Designing an antibody against a UPF0033 domain protein

A glutamate in a loop of the target, a UPF0033 domain-containing protein from Asaia, meets both chains of the starting antibody Fv. Nearby strands present more acidic side chains alongside small nonpolar ones.

Target sequence: MSVQIIDITDKTCPMTTVYVRLALDRSQIGQDLVVLLRGEETRRNVLTLLETLGQKAEWEVAENPVESDYRIALCKS

Starting design: VH: QITLKESGPTLVKPTQTLTLTCTFSGFDVSKSPWRASWIRQPPGKALEWLASIAYSDKKYYNPSLKSRLTVTKDTSKNQVVLTMTNMDPVDTATYYCARLFLTIIKYWGQGTLVTVSS VL: DIQMTQSPSSLSTSVGDRVTITCRASQDIDNYLAWYQQKPGKAPKLLIYDATILRSGVASRFSGSGSGTDFTFTISSLQPEDVATYFCQQYDDYPYTFGQGTKLEIK

This is the structural model for those sequences.
Amino acid sequence: MSVQIIDITDKTCPMTTVYVRLALDRSQIGQDLVVLLRGEETRRNVLTLLETLGQKAEWEVAENPVESDYRIALCKS
Amino acid sequence: QITLKESGPTLVKPTQTLTLTCTFSGFDVSKSPWRASWIRQPPGKALEWLASIAYSDKKYYNPSLKSRLTVTKDTSKNQVVLTMTNMDPVDTATYYCARLFLTIIKYWGQGTLVTVSS
Amino acid sequence: DIQMTQSPSSLSTSVGDRVTITCRASQDIDNYLAWYQQKPGKAPKLLIYDATILRSGVASRFSGSGSGTDFTFTISSLQPEDVATYFCQQYDDYPYTFGQGTKLEIK
């Protein structure tokens, strides 16, 4: 079972949500996705984008802080 | 704080159908992309994954048991239900429900021992 | 099905000792491997996932390494509360499968 990683830890607004939207558009319905990101504002912006696109998502503080600050999980629907 | 609790009978007879309920708390099952799994452990043996269900109603079954398993959800009650038909003494095990983040099992219920005997 | 072979099946060692447990997958599972601790009568507790990532709240003496087919779980200095059975689990492909466990005891 594969999980598609969308790493935006090196992106800044507005490219954070642009990159997430592009990756989401290219994925198939049913694909498990994780977004790796830094900063609370980016987390809120990505969650708002996903809600606007009808995608249910949840987030957690990343357990590997070298990799990211937060992880957002969804299954494309 | 996410928690899970299994409920159902602790003793069933061979050939009967087992129904177990997992009740979630600490998150809104109507708003999150949750995934839940049922896993069992016979006494002194390895864990065995049985089935998973996602918030989207996508379902996955262990192929060796698929004809005997049904997993469903009831979002109004924050519950997932496992049904396993034609129980046999070899099915005696502790049954756990679990919640995943992505594909990783991060939360386990306390488990319920189901004994199958005549 | 992906078979997970764990060794040793049991281990008895002293407080303060380094403990090493290995897990081998029957095929390449990349890093899709978790380690659990299970105490008698309790549910498993996730310690490590993605082979190397320590879950929040888990003591730093626990670590994991490896990728592909060969994985190692290490306790750098065994503590009395670490007496338990330890399991690996793969989540690369369905069905999810678990190792048979390693029972860890203190001499």

All structures here are computed, and every statement about binding is a prediction drawn from the modelled interface rather than a measurement. Numbering is sequential along each chain, not by an antibody scheme. Each candidate is made from, and compared with, the best design so far, called the working design.

The first candidate carries heavy-chain F101I and L102D in CDR-H3. The phenylalanine rests on target Glu58, Glu60 and Ala73, and the leucine on target Val34 and Ala73. Predicted affinity is much lower, and no reliable bound arrangement emerges. Removing a ring while adding negative charge probably suits these acidic strands poorly.

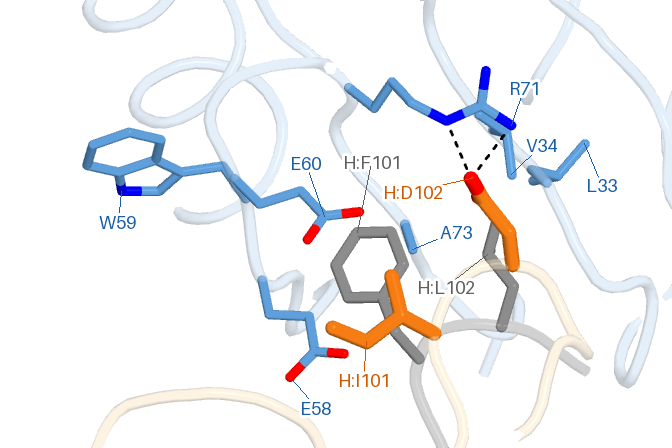
Heavy-chain F101I and L102D, with old side chains gray and new ones orange, are shown by target Val34, Glu58, Glu60 and Ala73 in blue. Only one of the repeated predictions is pictured each time, with dashes for its possible hydrogen bonds; the discussion ignores those that don't recur across predictions.

Heavy-chain S32T and S56N replace a CDR-H1 serine that grazes target Lys56 and Glu58 and a CDR-H2 serine with no lasting contact. The pair is predicted to be beneficial and enters the working design. Contacts are essentially unchanged and do not explain the gain.

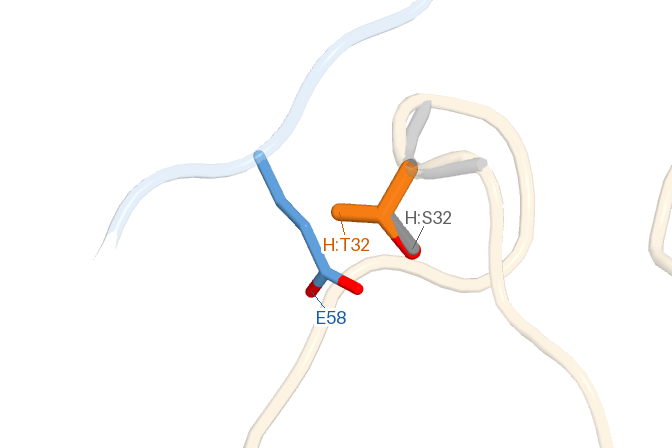
Heavy-chain S32T is shown beside target Glu58.

Next, heavy-chain Y55I and light-chain Y94R replace tyrosines lying against target Lys56 and Met1, respectively. Predicted affinity is far lower. Isoleucine still meets Lys56, but arginine only brushes Met1, and heavy-chain Ser30 loses its backbone hydrogen bond to target Lys56. Either ring may supply a supporting surface that its replacement lacks.

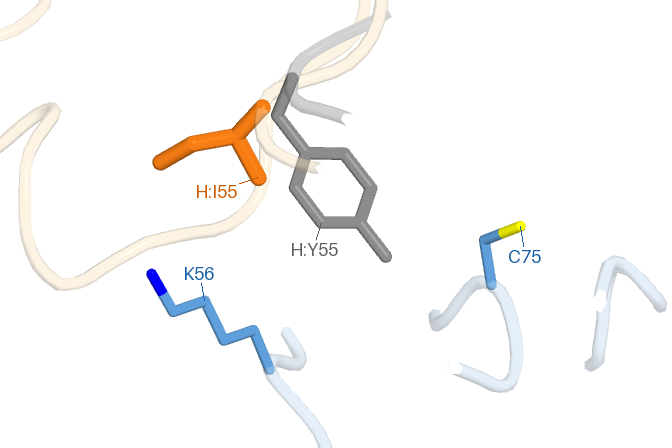
Heavy-chain Y55I is shown with target Lys56 and Cys75.

Heavy-chain F101N changes the ring covering target Glu58, Trp59, Glu60 and Ala73, while light-chain R55M changes an arginine skirting target Glu63. The edits are predicted to be strongly deleterious. The antibody cannot be placed with confidence, perhaps because a small polar amide cannot cover the strands as a ring does.

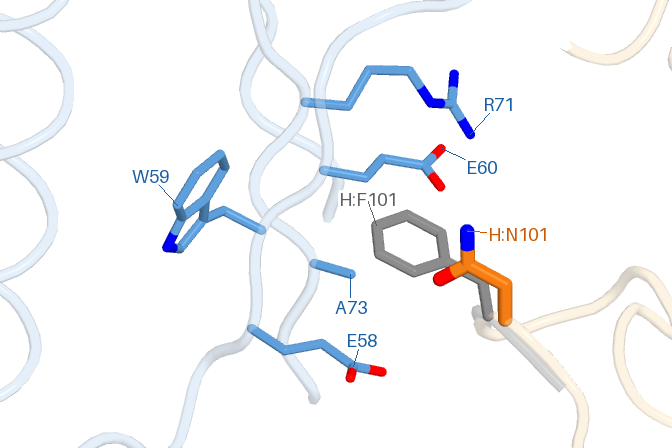
Heavy-chain F101N is overlaid on the working design's pose near target Glu58, Glu60 and Ala73.

Heavy-chain L102R comes with light-chain L54K. The first leucine contacts target Asp32 and Ala73, and the second scarcely reaches target Glu63. Predicted affinity is lower. Arginine lies against target Val3 and Val34, and light-chain Tyr49 switches its hydrogen bond from target Glu63 to Arg71. The valines are probably poor neighbours for a charge.

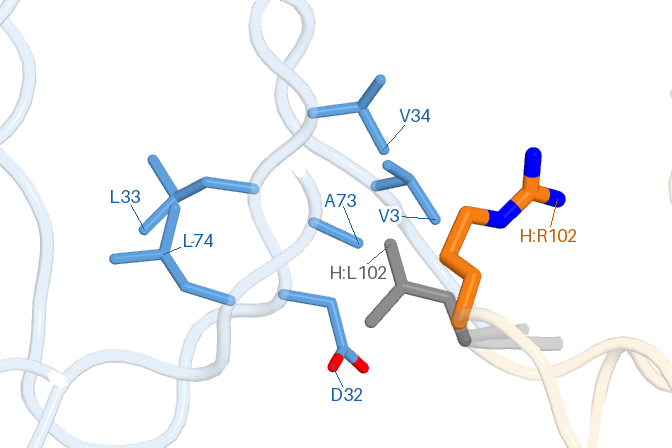
Heavy-chain L102R appears among target Val3, Asp32, Val34 and Ala73.

Heavy-chain S30E and Y55F alter two partners of target Lys56, one bonding through its backbone and the other packing with its ring. Predicted affinity is higher, and both edits are kept. Glutamate preserves the backbone bond, phenylalanine also reaches target Cys75, and light-chain Ser56 gains a hydrogen bond to target Glu63. Negative charge near the lysine, a less polar ring, or both may help.

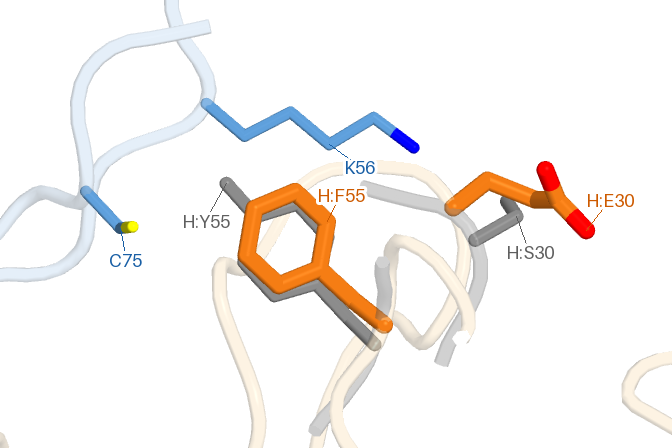
Heavy-chain S30E and Y55F are shown with target Lys56 and Cys75.

Heavy-chain T32Y and F101V change a threonine now resting on target Glu58 and the ring spanning target Glu58, Glu60 and Ala73. The combination is predicted to be deleterious. Tyrosine maintains the Glu58 contact, but valine only grazes Glu58 and Ala73, suggesting that it is too short.

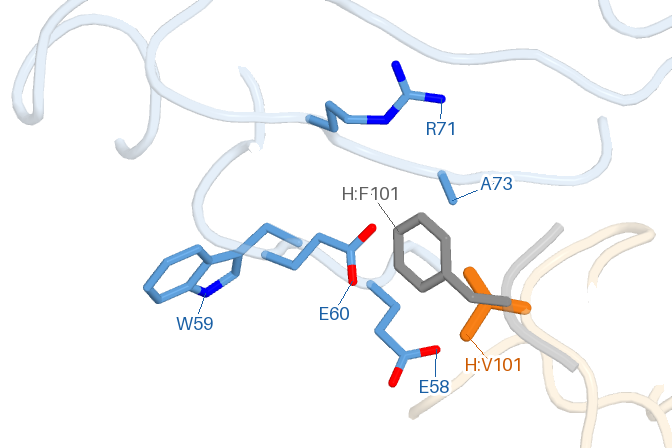
Heavy-chain F101V appears by target Glu58, Glu60 and Ala73.

Another candidate pairs heavy-chain L102Y, at the leucine on target Val34 and Ala73, with light-chain R55H, at the arginine skirting target Glu63. Predicted affinity is much lower. Tyrosine adds contact with target Val3 and a hydrogen bond to target Arg71, and histidine bonds to Glu63, while heavy-chain Thr32 leaves target Glu58. These contacts do not explain so large a loss.

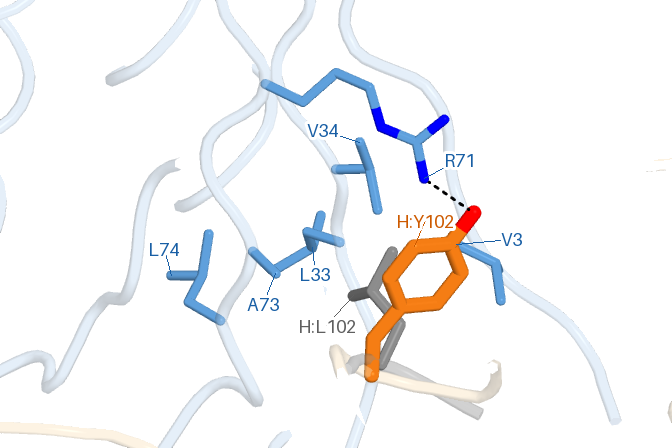
Heavy-chain L102Y is shown with target Val3, Val34, Arg71 and Ala73.

Heavy-chain K31R replaces a lysine in marginal contact with target Lys56 and Ala57, and light-chain Y96I a tyrosine against target Met1. The pair is predicted to be neutral and is not kept. Arginine forms a salt bridge with Glu51 in a target helix, but isoleucine loses Met1, and light-chain Ser56 loses its hydrogen bonds to target Glu63. Gains and losses may cancel.

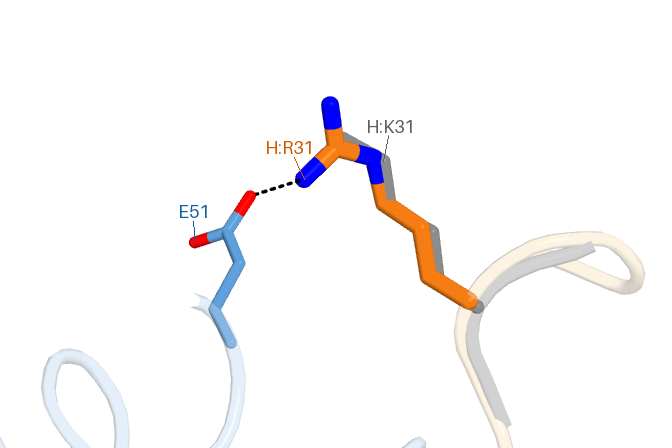
Heavy-chain K31R is shown beside target Glu51.

Heavy-chain K106Y changes a lysine salt-bridged to target Glu60 and Glu63, and light-chain Y94Q a ring on target Met1. These edits are predicted to be strongly deleterious. The new tyrosine packs against and hydrogen-bonds to Glu60, glutamine loses Met1, and light-chain Tyr49 and Ser56 lose hydrogen bonds to Glu63. A neutral hydroxyl probably cannot replace a positive charge between two carboxylates.

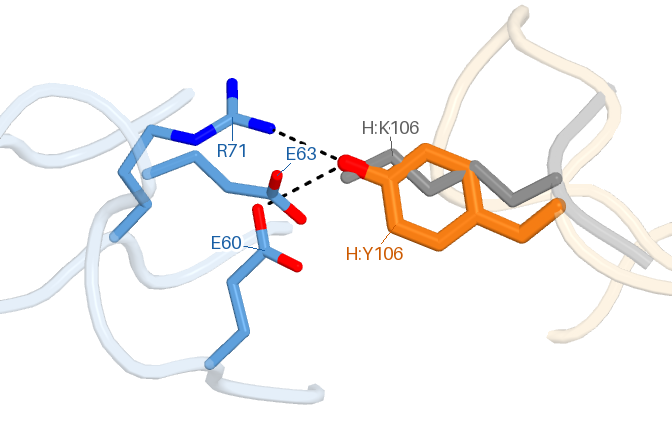
Heavy-chain K106Y appears with target Glu60, Glu63 and Arg71.

Light-chain Y49P and Y94F alter a framework tyrosine that packs against and hydrogen-bonds to target Glu63, and a CDR-L3 tyrosine on target Met1. Predicted affinity is about unchanged, so the working design stays. Both replacements make only faint contact, but light-chain Arg55 gains a salt bridge to target Glu63, which may compensate.

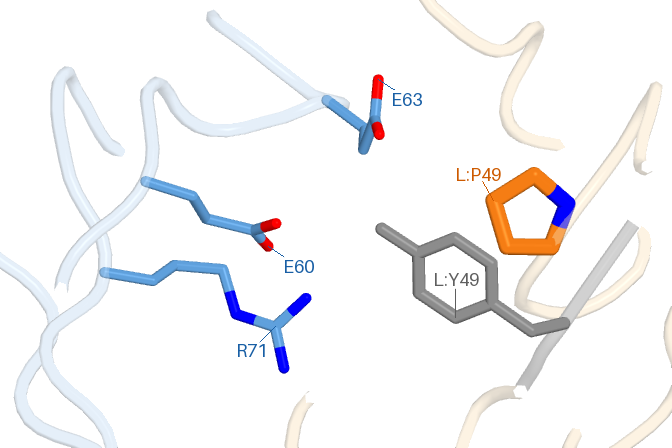
Light-chain Y49P is shown with target Glu60, Glu63 and Arg71.

Heavy-chain L102F and light-chain Y96E replace the leucine on target Val34 and Ala73 and a tyrosine on target Met1. Predicted affinity is lower. Phenylalanine meets target Val3, Asp32 and Val34 but leaves Ala73, while glutamate keeps the Met1 contact. The ring may fit less well than leucine, though the added charge could also contribute.

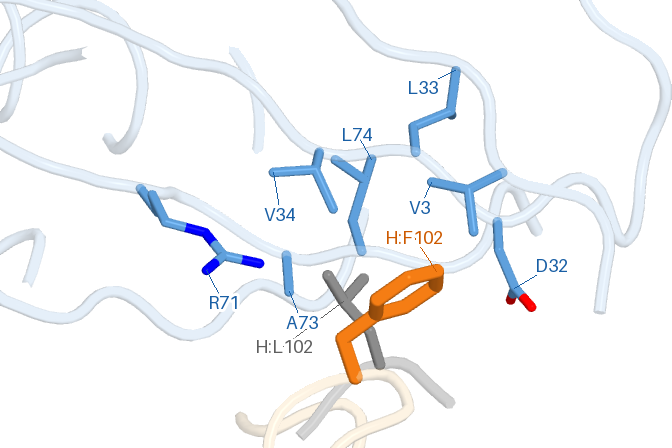
Heavy-chain L102F appears among target Val3, Asp32, Val34 and Ala73.

Heavy-chain F101L changes the ring on target Glu58, Glu60 and Ala73, and light-chain S56K a serine hydrogen-bonded to target Glu63. Together they are predicted to be deleterious. Leucine misses Glu60, the new lysine retains only a backbone bond, and heavy-chain Lys106 loses its bridge to Glu63. Reduced contact with both glutamates is a plausible cause.

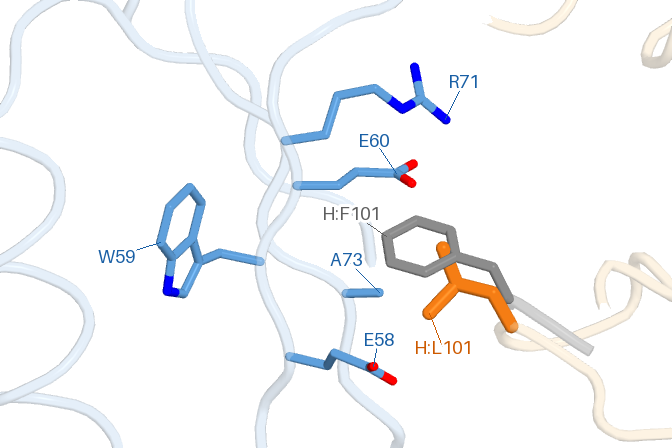
Heavy-chain F101L is shown by target Glu58, Glu60 and Ala73.

Heavy-chain F101W changes the same ring, alongside light-chain D93E at an aspartate that brushes target Met1. Predicted affinity is higher, and this candidate becomes the working design. Tryptophan keeps target Glu58, Glu60 and Ala73 and adds Val34 and Arg71, while the new glutamate remains peripheral. Heavy-chain Lys31 gains a salt bridge to target Glu51, and light-chain Tyr32 bonds to the backbone of target Met1. Broader coverage by the indole is the likely reason, although neither edit is tested alone.

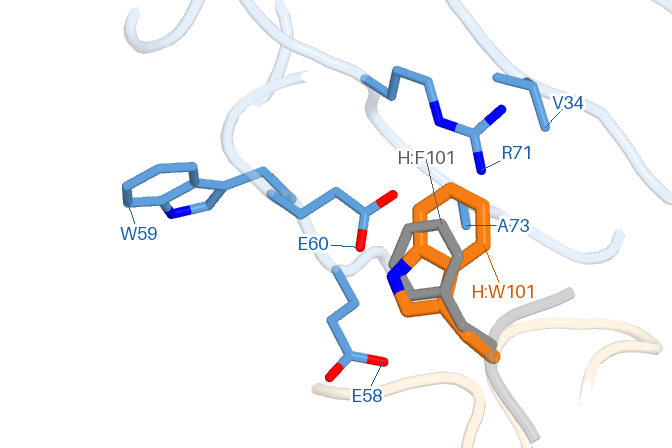
Heavy-chain F101W appears with target Val34, Glu58, Glu60, Arg71 and Ala73.

Heavy-chain P33E replaces a proline nestled against target Lys56, Ala57 and Glu58, and light-chain Y96I again replaces a ring on target Met1. The pair is predicted to be deleterious. Glutamate makes a backbone hydrogen bond with Ala57 and touches target Leu74, but gives up Lys56 and Glu58, while isoleucine loses Met1. Since Y96I earlier belonged to a neutral pair, losing the proline is the likelier cause.

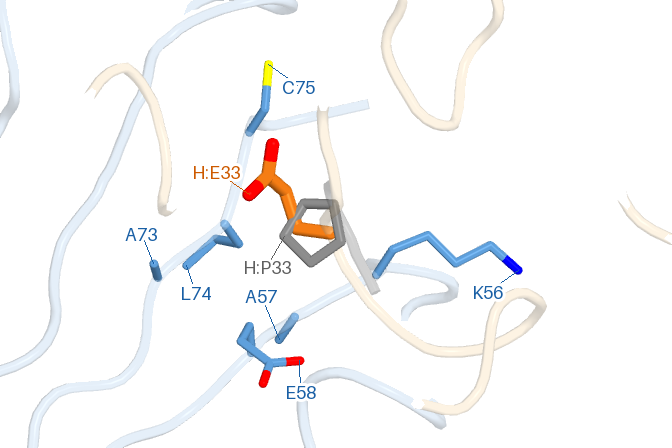
Heavy-chain P33E is shown with target Lys56, Ala57, Glu58 and Leu74.

Heavy-chain K106F and light-chain Y91M change the lysine bridging target Glu60 and Glu63 and a tyrosine that scarcely meets target Met1. Predicted affinity is far lower. Phenylalanine only skims the glutamates, and the new methionine has no lasting contact. The missing positive charge again offers a likely explanation.

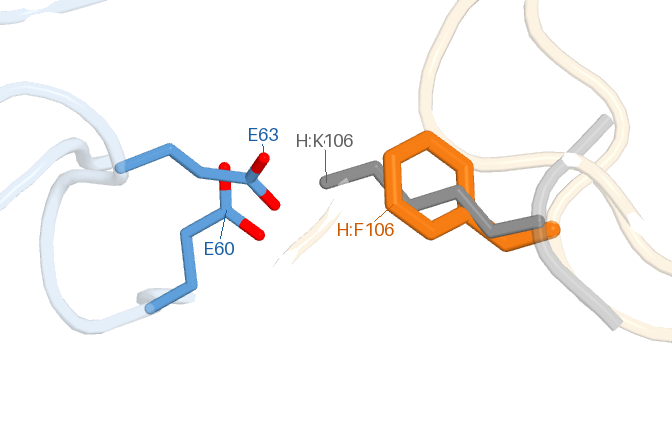
Heavy-chain K106F appears beside target Glu60 and Glu63.

Heavy-chain R35S and K106D replace an arginine salt-bridged to target Asp32 and the lysine paired with target Glu60 and Glu63. The edits are predicted to be strongly deleterious, and no dependable complex emerges. They remove two positive charges and add a carboxylate that the acidic surface probably repels.

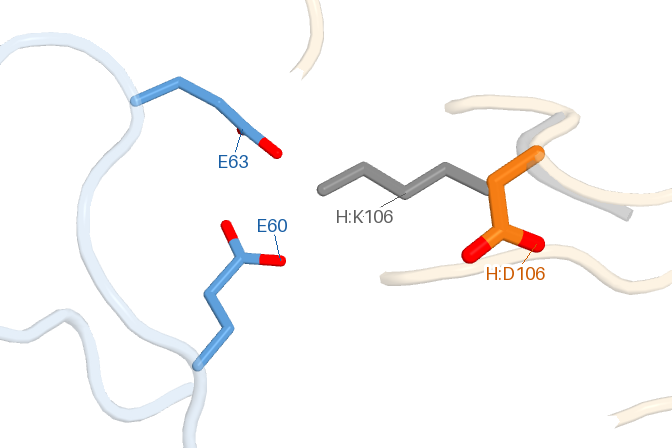
Heavy-chain K106D is overlaid on the working design's pose near target Glu60 and Glu63.

The best design overall carries heavy-chain S30E, S32T, Y55F, S56N and F101W with light-chain D93E. Its predicted affinity is much higher than that of the start, and its interface is modelled with confidence.

Final design: VH: QITLKESGPTLVKPTQTLTLTCTFSGFDVEKTPWRASWIRQPPGKALEWLASIAFNDKKYYNPSLKSRLTVTKDTSKNQVVLTMTNMDPVDTATYYCARLWLTIIKYWGQGTLVTVSS VL: DIQMTQSPSSLSTSVGDRVTITCRASQDIDNYLAWYQQKPGKAPKLLIYDATILRSGVASRFSGSGSGTDFTFTISSLQPEDVATYFCQQYDEYPYTFGQGTKLEIK

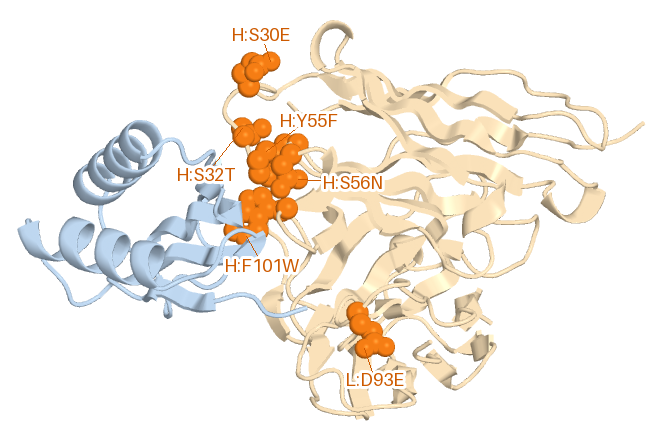
The final complex shows the target in pale blue, the antibody in pale orange and side chains that differ from the start as orange spheres.

The predictions favor a binder that covers the target's strands and complements their negative charge, though paired edits leave individual contributions uncertain. In the heavy chain, this means a large aromatic at position 101, preferably tryptophan, a medium nonpolar leucine at 102, and lysine at 106 between target Glu60 and Glu63. Heavy-chain Lys31, Arg35 and Arg99 add salt bridges to target Glu51, Asp32 and Glu58, respectively. Around target Lys56, the favored heavy-chain residues are proline at 33 and an aromatic at 55.

The light chain supplies tyrosines around target Met1 and hydrogen-bond partners for target Glu63, and it tolerates some substitution. The predictions chiefly disfavor smaller, nonaromatic side chains at heavy-chain 101, charged or aromatic ones at heavy-chain 102, and loss of the positive charge at heavy-chain 106.